The binder covers a largely helical face of the transcriptional repressor PagR from a Flavobacteriales bacterium. Greasy side chains, chiefly isoleucines, lie there among aspartates and other polar groups. The binder is a nanobody, numbered sequentially along its chain rather than by an antibody scheme. All structures here are models, so every effect on binding is a prediction, not a measurement.

Target: MIELKKLETASEMLKAIAHPMRIAIVDMLSDGKKLSVTEIHEALKIEQAVASHHLSILKNKGVLSHERMGKNCYYTLKHPRLSQIIICIDKCQNEI

Starting nanobody: QVQLVESGGGSVQAGGSLRLSCAASGSTSNIFVMGWYRQAPGKQRELVAAITHYGLTDYADFVKGRFTISRDNAKNTVYLQMNSLKPEDTAVYYCKASSFSSEIPGKINAYWGQGTQVTVSS

Here is the predicted structure of the unmutated complex.
């Protein structure tokens, strides 16, 4: 039996990922990649403040980890396999 | 809207190789996954390989390392390198692109190419 607390945590993570920009960030961080806010906002072609907003949402809901390496702060997927959700979404729309 | 054009299909002997290409054009900015599906006569269309915009790949079990999907984001093109081809790989291969709707939040649109025939003879 799955504990209700674990279901609530999973729900909050899924809500955090459920946005086109945040899905793109999860994809960019696949395979253990580490990226700075600068790298993310430039790759997405959005303003840094917009990227920081999305990264904060993902971090606060347990999707991303934030680490300092020297002078720079980097983001990684807290759970490396989370990027697989992107493939799952595509599969589901074809197989329903 | 998105248009997909496949190329590279044809006939080959068992053990041979083919490389499929799929170029996407039109409103491509919201495409998040592209991939290849195949359909043999009398069978359901099945996934072969998929790749996300930033390079995460997924393969059907029957591929077993024989096929490799890749993409060139500058050209909005995905490739399927097919090695060690077997007669059971004979099918029409379809390119698919999945995009988020710009008009309906949360909706995902699927776009398909017209397909390219791959025939593997023994």
């Amino acid at each position: 039996m799955i504990e209700l607390k674990k279901l609530e945590t999973a729900s909050e993570m899924l809500k955090a990922i459920a946005h086109p920009m945040r899905i793109a960030i999860v994809d960019m961080l696949s395979d253990g990649k580490k990226l700075s806010v600068t790298e993310i906002h430039e790759a997405l072609k959005i303003e840094q403040a917009v990227a920081s907003h999305h990264l904060s949402i993902l971090k606060n809901k347990g999707v991303l980890s934030h680490e300092r390496m020297g002078k720079n702060c980097y983001y990684t997927l807290k759970h490396p396999r989370l990027s697989q959700i992107i493939i799952c979404i595509d599969k589901c729309q074809n197989e329903i | 809207q998105v248009q997909l054009v496949e190329s590279g299909g044809g006939s080959v002997q068992a053990g041979g190789s083919l490389r499929l290409s799929c170029a996407a054009s039109g409103s491509t900015s919201n495409i998040f996954v592209m991939g290849w599906y195949r359909q043999a006569p009398g069978k359901q269309r099945e996934l072969v390989a998929a790749i996300t915009h930033y390079g995460l790949t997924d393969y059907a079990d029957f591929v077993k390392g024989r096929f490799t999907i890749s993409r060139d984001n500058a050209k909005n093109t995905v490739y399927l390198q097919m090695n060690s081809l077997k007669p059971e790989d004979t099918a029409v291969y379809y390119c698919k692109a999945s995009s988020f709707s710009s008009e309906i939040p949360g909706k995902i649109n699927a776009y398909w190419g017209q397909g390219t025939q791959v025939t593997v003879s023994s």

Each variant is compared with the baseline, the best design up to that point. Substituted residues always belong to the nanobody, and the partners they contact belong to the target.

We begin in CDR2 with Y54→R/G55→N. Y54 rests on D27 and M28 and makes backbone hydrogen bonds with D27 and K33, while G55 only grazes D27. The variant is inferior by the score. It yields no reliable pose, so any explanation, such as the loss of the aromatic ring, is tentative.

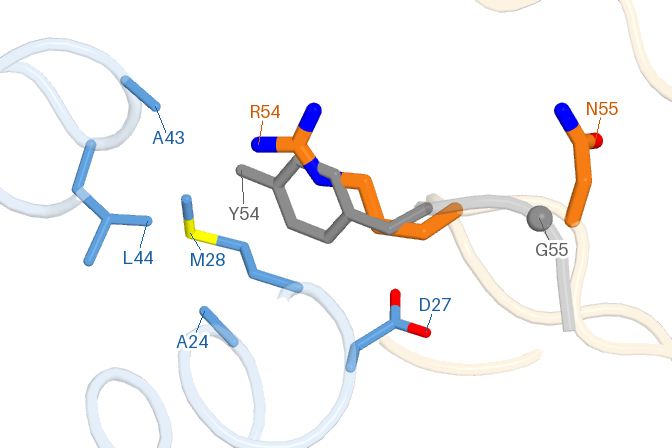
Y54→R/G55→N near target D27 and M28, with old side chains gray, new ones orange and target residues blue. These views use one predicted model apiece and draw its polar contacts as dashes; the text follows the consensus of the predictions, so the two can differ.

In V33→I/L56→M, the CDR1 valine lies against D90, and the leucine against S30, S83 and I87. Predicted binding is stronger, making this the baseline. I33 still meets D90, and M56 adds I86 to the leucine's partners. Flexible methionine may fit this greasy patch better, though either substitution could be responsible.

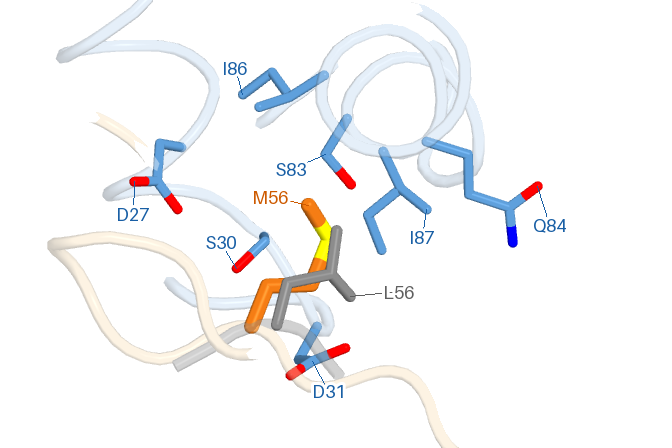
L56→M beside target S30, S83, I86 and I87.

I33→V/I108→M undoes one of those changes and alters CDR3. I33 touches D90; I108 contacts I89 and Q93, with a backbone hydrogen bond to the latter. The pair is expected to reduce affinity. Both replacements keep their packing partners, but that hydrogen bond disappears, which may matter, as may the smaller valine.

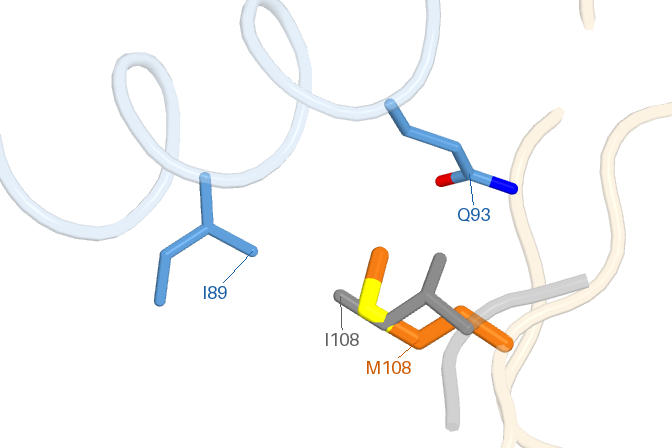
I108→M beside target I89 and Q93.

Next comes G55→R/D58→W. G55 hardly reaches D27, whereas D58 leans on I87 and forms a salt bridge with K91. Predicted binding is essentially unchanged, and the baseline stays. R55 remains peripheral, while W58 lies against I87 and K91, and framework L47 also meets K91. Added packing may offset the lost charge pair.

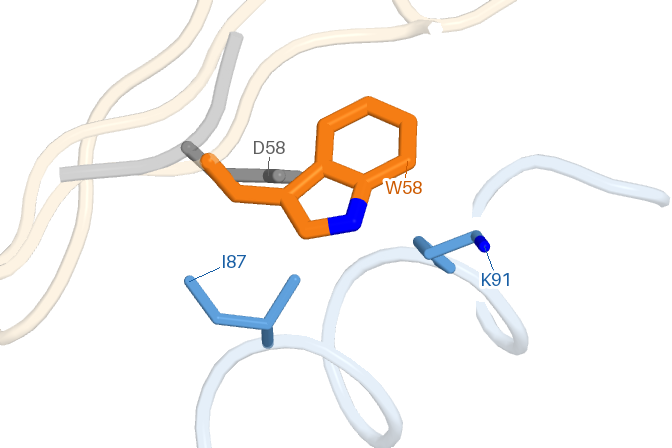
D58→W beside target I87 and K91.

Y54→S/I108→N replaces the tyrosine covering A24, D27 and M28 and the isoleucine on I89 and Q93. By the score, this variant is inferior. S54 hydrogen-bonds to D27 and S30 but leaves A24 and M28, and N108 scarcely reaches Q93. The new polar bonds apparently cannot repay the lost nonpolar contact.

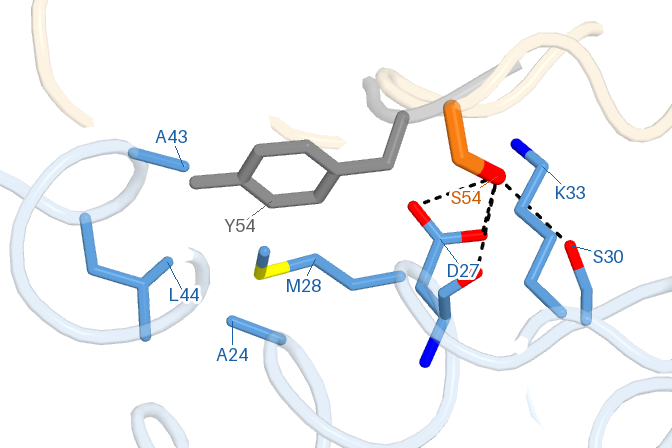
Y54→S among target A24, D27, M28 and S30.

T52→L/S98→N exchanges two hydroxyl-bearing residues: T52 hydrogen-bonds to D27, and S98 to D90. Predicted binding is much weaker. No dependable pose emerges, but small hydroxyl groups suit carboxylate partners, and the larger replacements may disrupt one or both pairings.

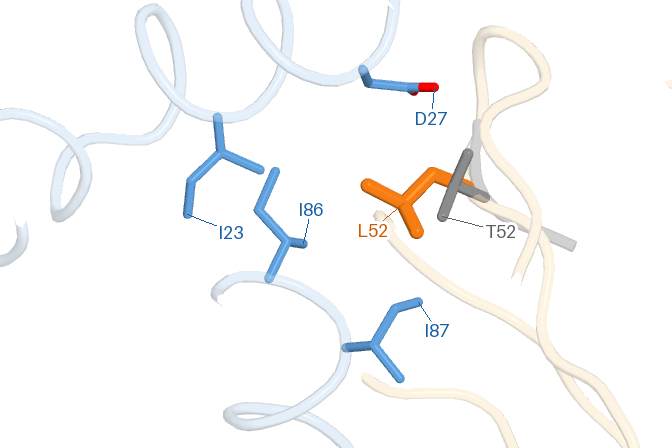
T52→L near target I23, D27, I86 and I87.

With H53→L/D58→H, the residues in question are a histidine bonded to D27 through its backbone and the aspartate paired with K91. The variant is superior by the score and becomes the baseline. L53 preserves the backbone bond, while H58 packs against I87 and K91 and hydrogen-bonds to the lysine. Framework Y37 and CDR3 K96 each gain a hydrogen bond to D90, so the benefit may be spread across the interface.

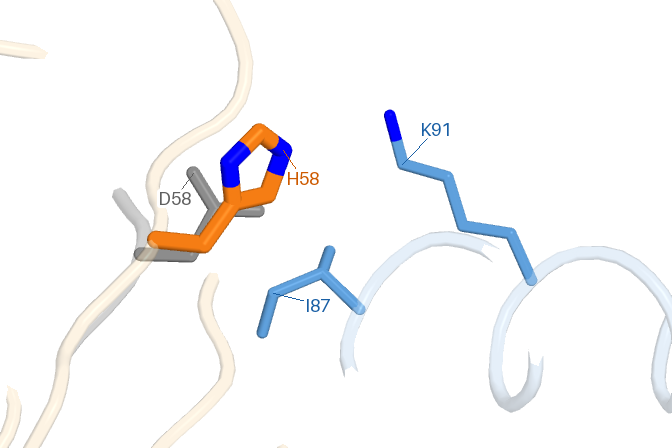
D58→H beside target I87 and K91.

I33→Y/H58→S alters the isoleucine on D90 and the histidine on I87 and K91. A large drop in affinity is expected. The model cannot place this binder with confidence. Tyrosine may crowd position 33, and serine may be too short to replace the histidine's packing.

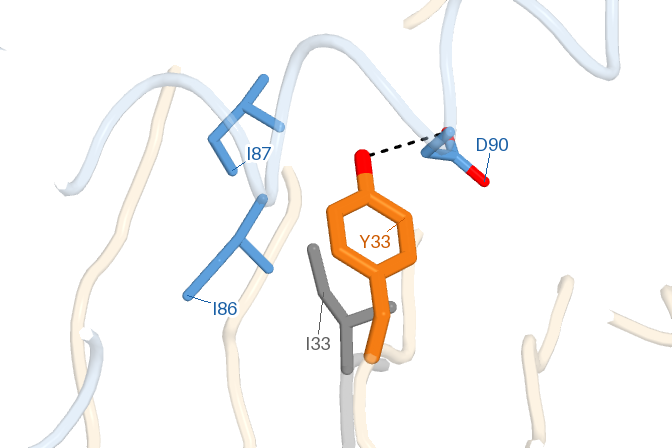
I33→Y near target I86, I87 and D90.

In Y54→G/K96→L, the tyrosine currently touches D27, M28 and L44, and the lysine makes a salt bridge with D90 and a hydrogen bond with N94. This variant is far inferior by the score. Again there is no trustworthy pose. Losing the ring, the charge pair or both could account for it.

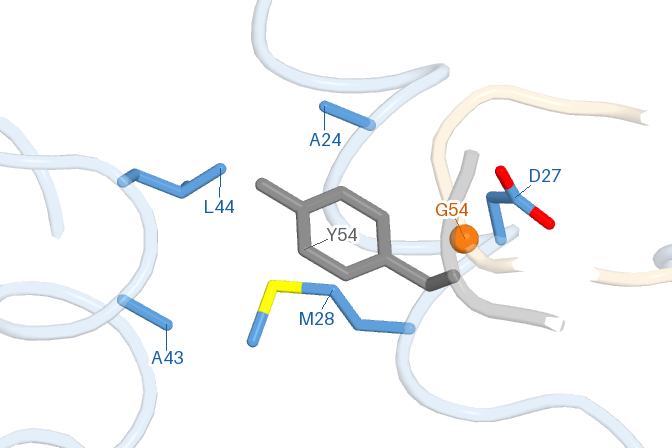
Y54→G near target A24, D27, M28 and L44.

E103→R/I108→Y changes a CDR3 glutamate with no lasting target contact and an isoleucine now touching only Q93. The combination is expected to enhance affinity and is carried forward as the baseline. R103 also lacks a steady partner, but Y108 spans I89 and Q93. Elsewhere, the nanobody's N30 reaches P20, F32 reaches I23, and Y54 hydrogen-bonds to the backbone of A43. The broad ring is a plausible cause, although the charge reversal may contribute.

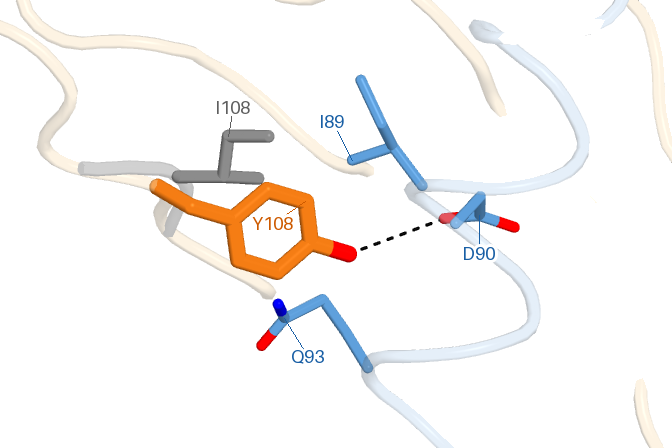
I108→Y near target I89, D90 and Q93, with the old binder laid onto the new pose.

F100→L/Y108→G takes away two CDR3 rings, one lying across A18, H19, I23 and I89, the other across I89 and Q93. Predicted binding is weaker. The pose shifts, with L100 retaining only I23 and G108 just brushing Q93. Both positions lose I89, suggesting that their bulk helps seat the loop.

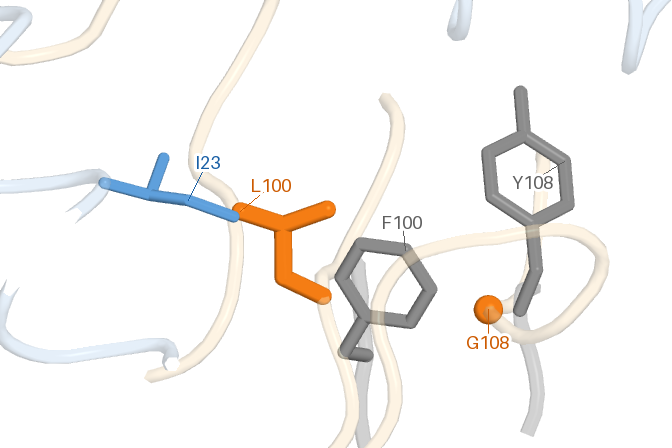
F100→L/Y108→G with target I23, the old binder laid onto the new pose.

Back in CDR2, L53→Y/M56→L replaces the leucine whose backbone bonds to D27 and the methionine on S83 and I86. The result is inferior by the score. Y53 keeps the backbone bond, while L56 touches S30 and S83 but misses I86, and Y54 loses its bond to A43. This fits a preference for methionine at 56, without isolating it.

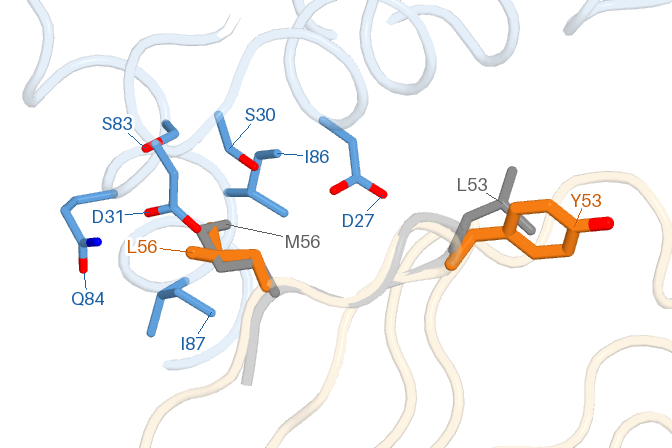
L53→Y/M56→L near target D27, S30, S83 and I86.

I33→A/H58→D involves an isoleucine that now contacts both I87 and D90, and a histidine resting on I87. Affinity is expected to fall sharply. D58 restores the salt bridge with K91, but A33 no longer reaches I87, and F32 loses I23. The charge pair seems a poor exchange for that packing.

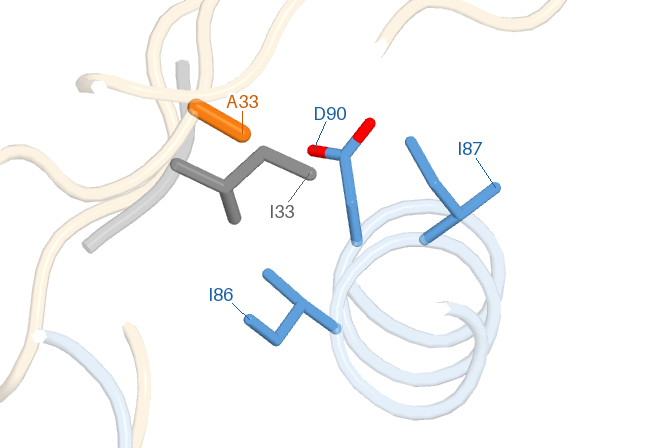
I33→A beside target I86, I87 and D90.

I33→A/Y54→R changes the same isoleucine together with the tyrosine that covers A24, D27 and M28 and bonds to A43. Predicted binding is far weaker. With no credible pose, we can only infer that lost packing matters more than any attraction between arginine and D27.

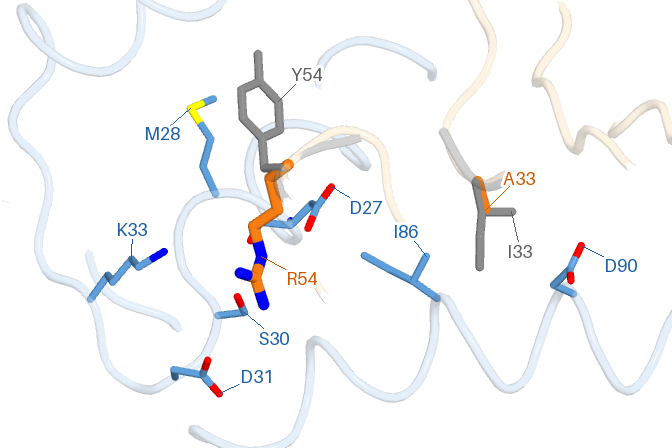
I33→A/Y54→R near target D27, M28, I86 and D90, with the variant laid onto the earlier design's pose.

In F32→L/S101→R, the CDR1 phenylalanine bridges I23 and I86, while the serine only skims P20. By the score, the variant is markedly inferior. L32 keeps I23 but loses I86, R101 stays marginal, and hydrogen bonds from Y37 and Y54 to D90 and A43 vanish. Leucine may be too small to span both isoleucines, though the arginine could also be at fault.

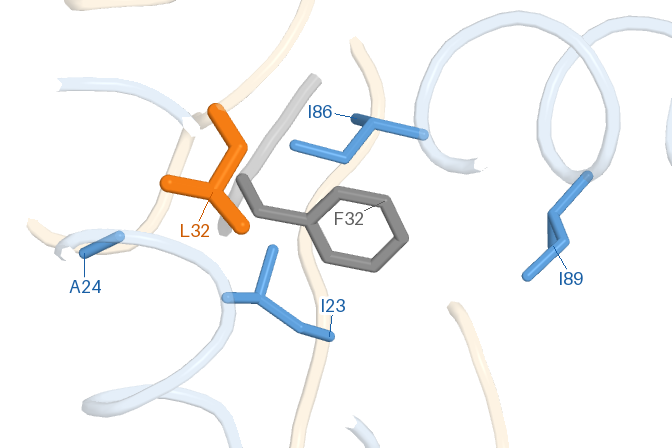
F32→L among target I23, A24, I86 and I89.

Y54→G/Y108→F alters two tyrosines, one on A24, D27 and M28, the other on I89 and Q93. It is expected to reduce affinity greatly. F108 retains both partners, whereas G54 keeps only its backbone bond to D27. The missing ring at 54 is therefore the likelier cause.

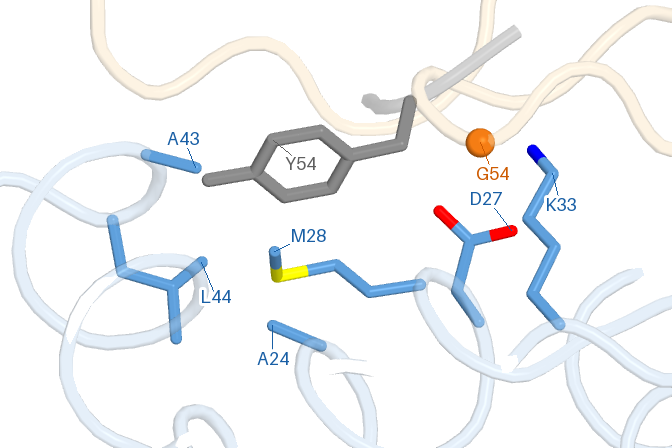
Y54→G near target A24, D27, M28 and A43.

The best design overall carries V33→I/H53→L/L56→M/D58→H/E103→R/I108→Y. Its predicted binding is far stronger than that of the starting nanobody, and its interface is modelled with confidence.

Final nanobody: QVQLVESGGGSVQAGGSLRLSCAASGSTSNIFIMGWYRQAPGKQRELVAAITLYGMTHYADFVKGRFTISRDNAKNTVYLQMNSLKPEDTAVYYCKASSFSSRIPGKYNAYWGQGTQVTVSS

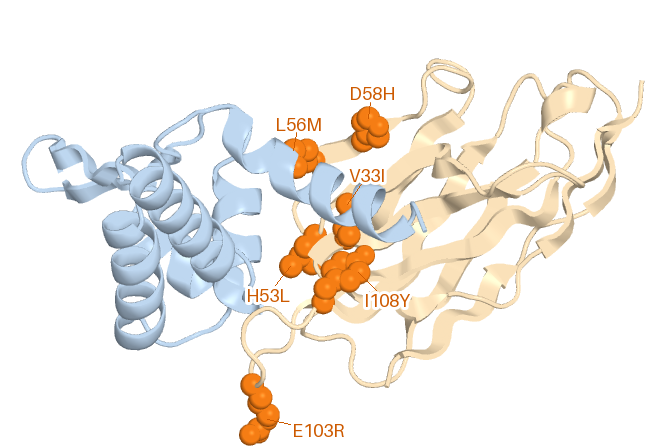
The final complex, with the target pale blue, the binder pale orange and side chains that differ from the start as orange spheres.

Because substitutions came in pairs, individual preferences remain inferences. The predictions favor generous packing over the target's nonpolar patches. That means aromatic rings on the binder at F32 for I23 and I86, Y54 for A24 and M28, F100 for the stretch from A18 to I23, and Y108 for I89 and Q93. Around target I86 and I87, they favor a medium-sized aliphatic residue at binder position 33, methionine at 56 and histidine at 58, where a salt bridge to K91 appears dispensable.

The target's aspartates call for polar partners. D27 pairs with the binder's T52 hydroxyl and the CDR2 backbone, while D90 pairs with Y37, S98 and the positive charge of K96; Y37 also bonds to target N94. The predictions argue against shrinking the aromatic side chains, replacing Y54 with a small or charged residue, putting alanine or tyrosine at 33, or giving up the polar groups that meet D27 and D90.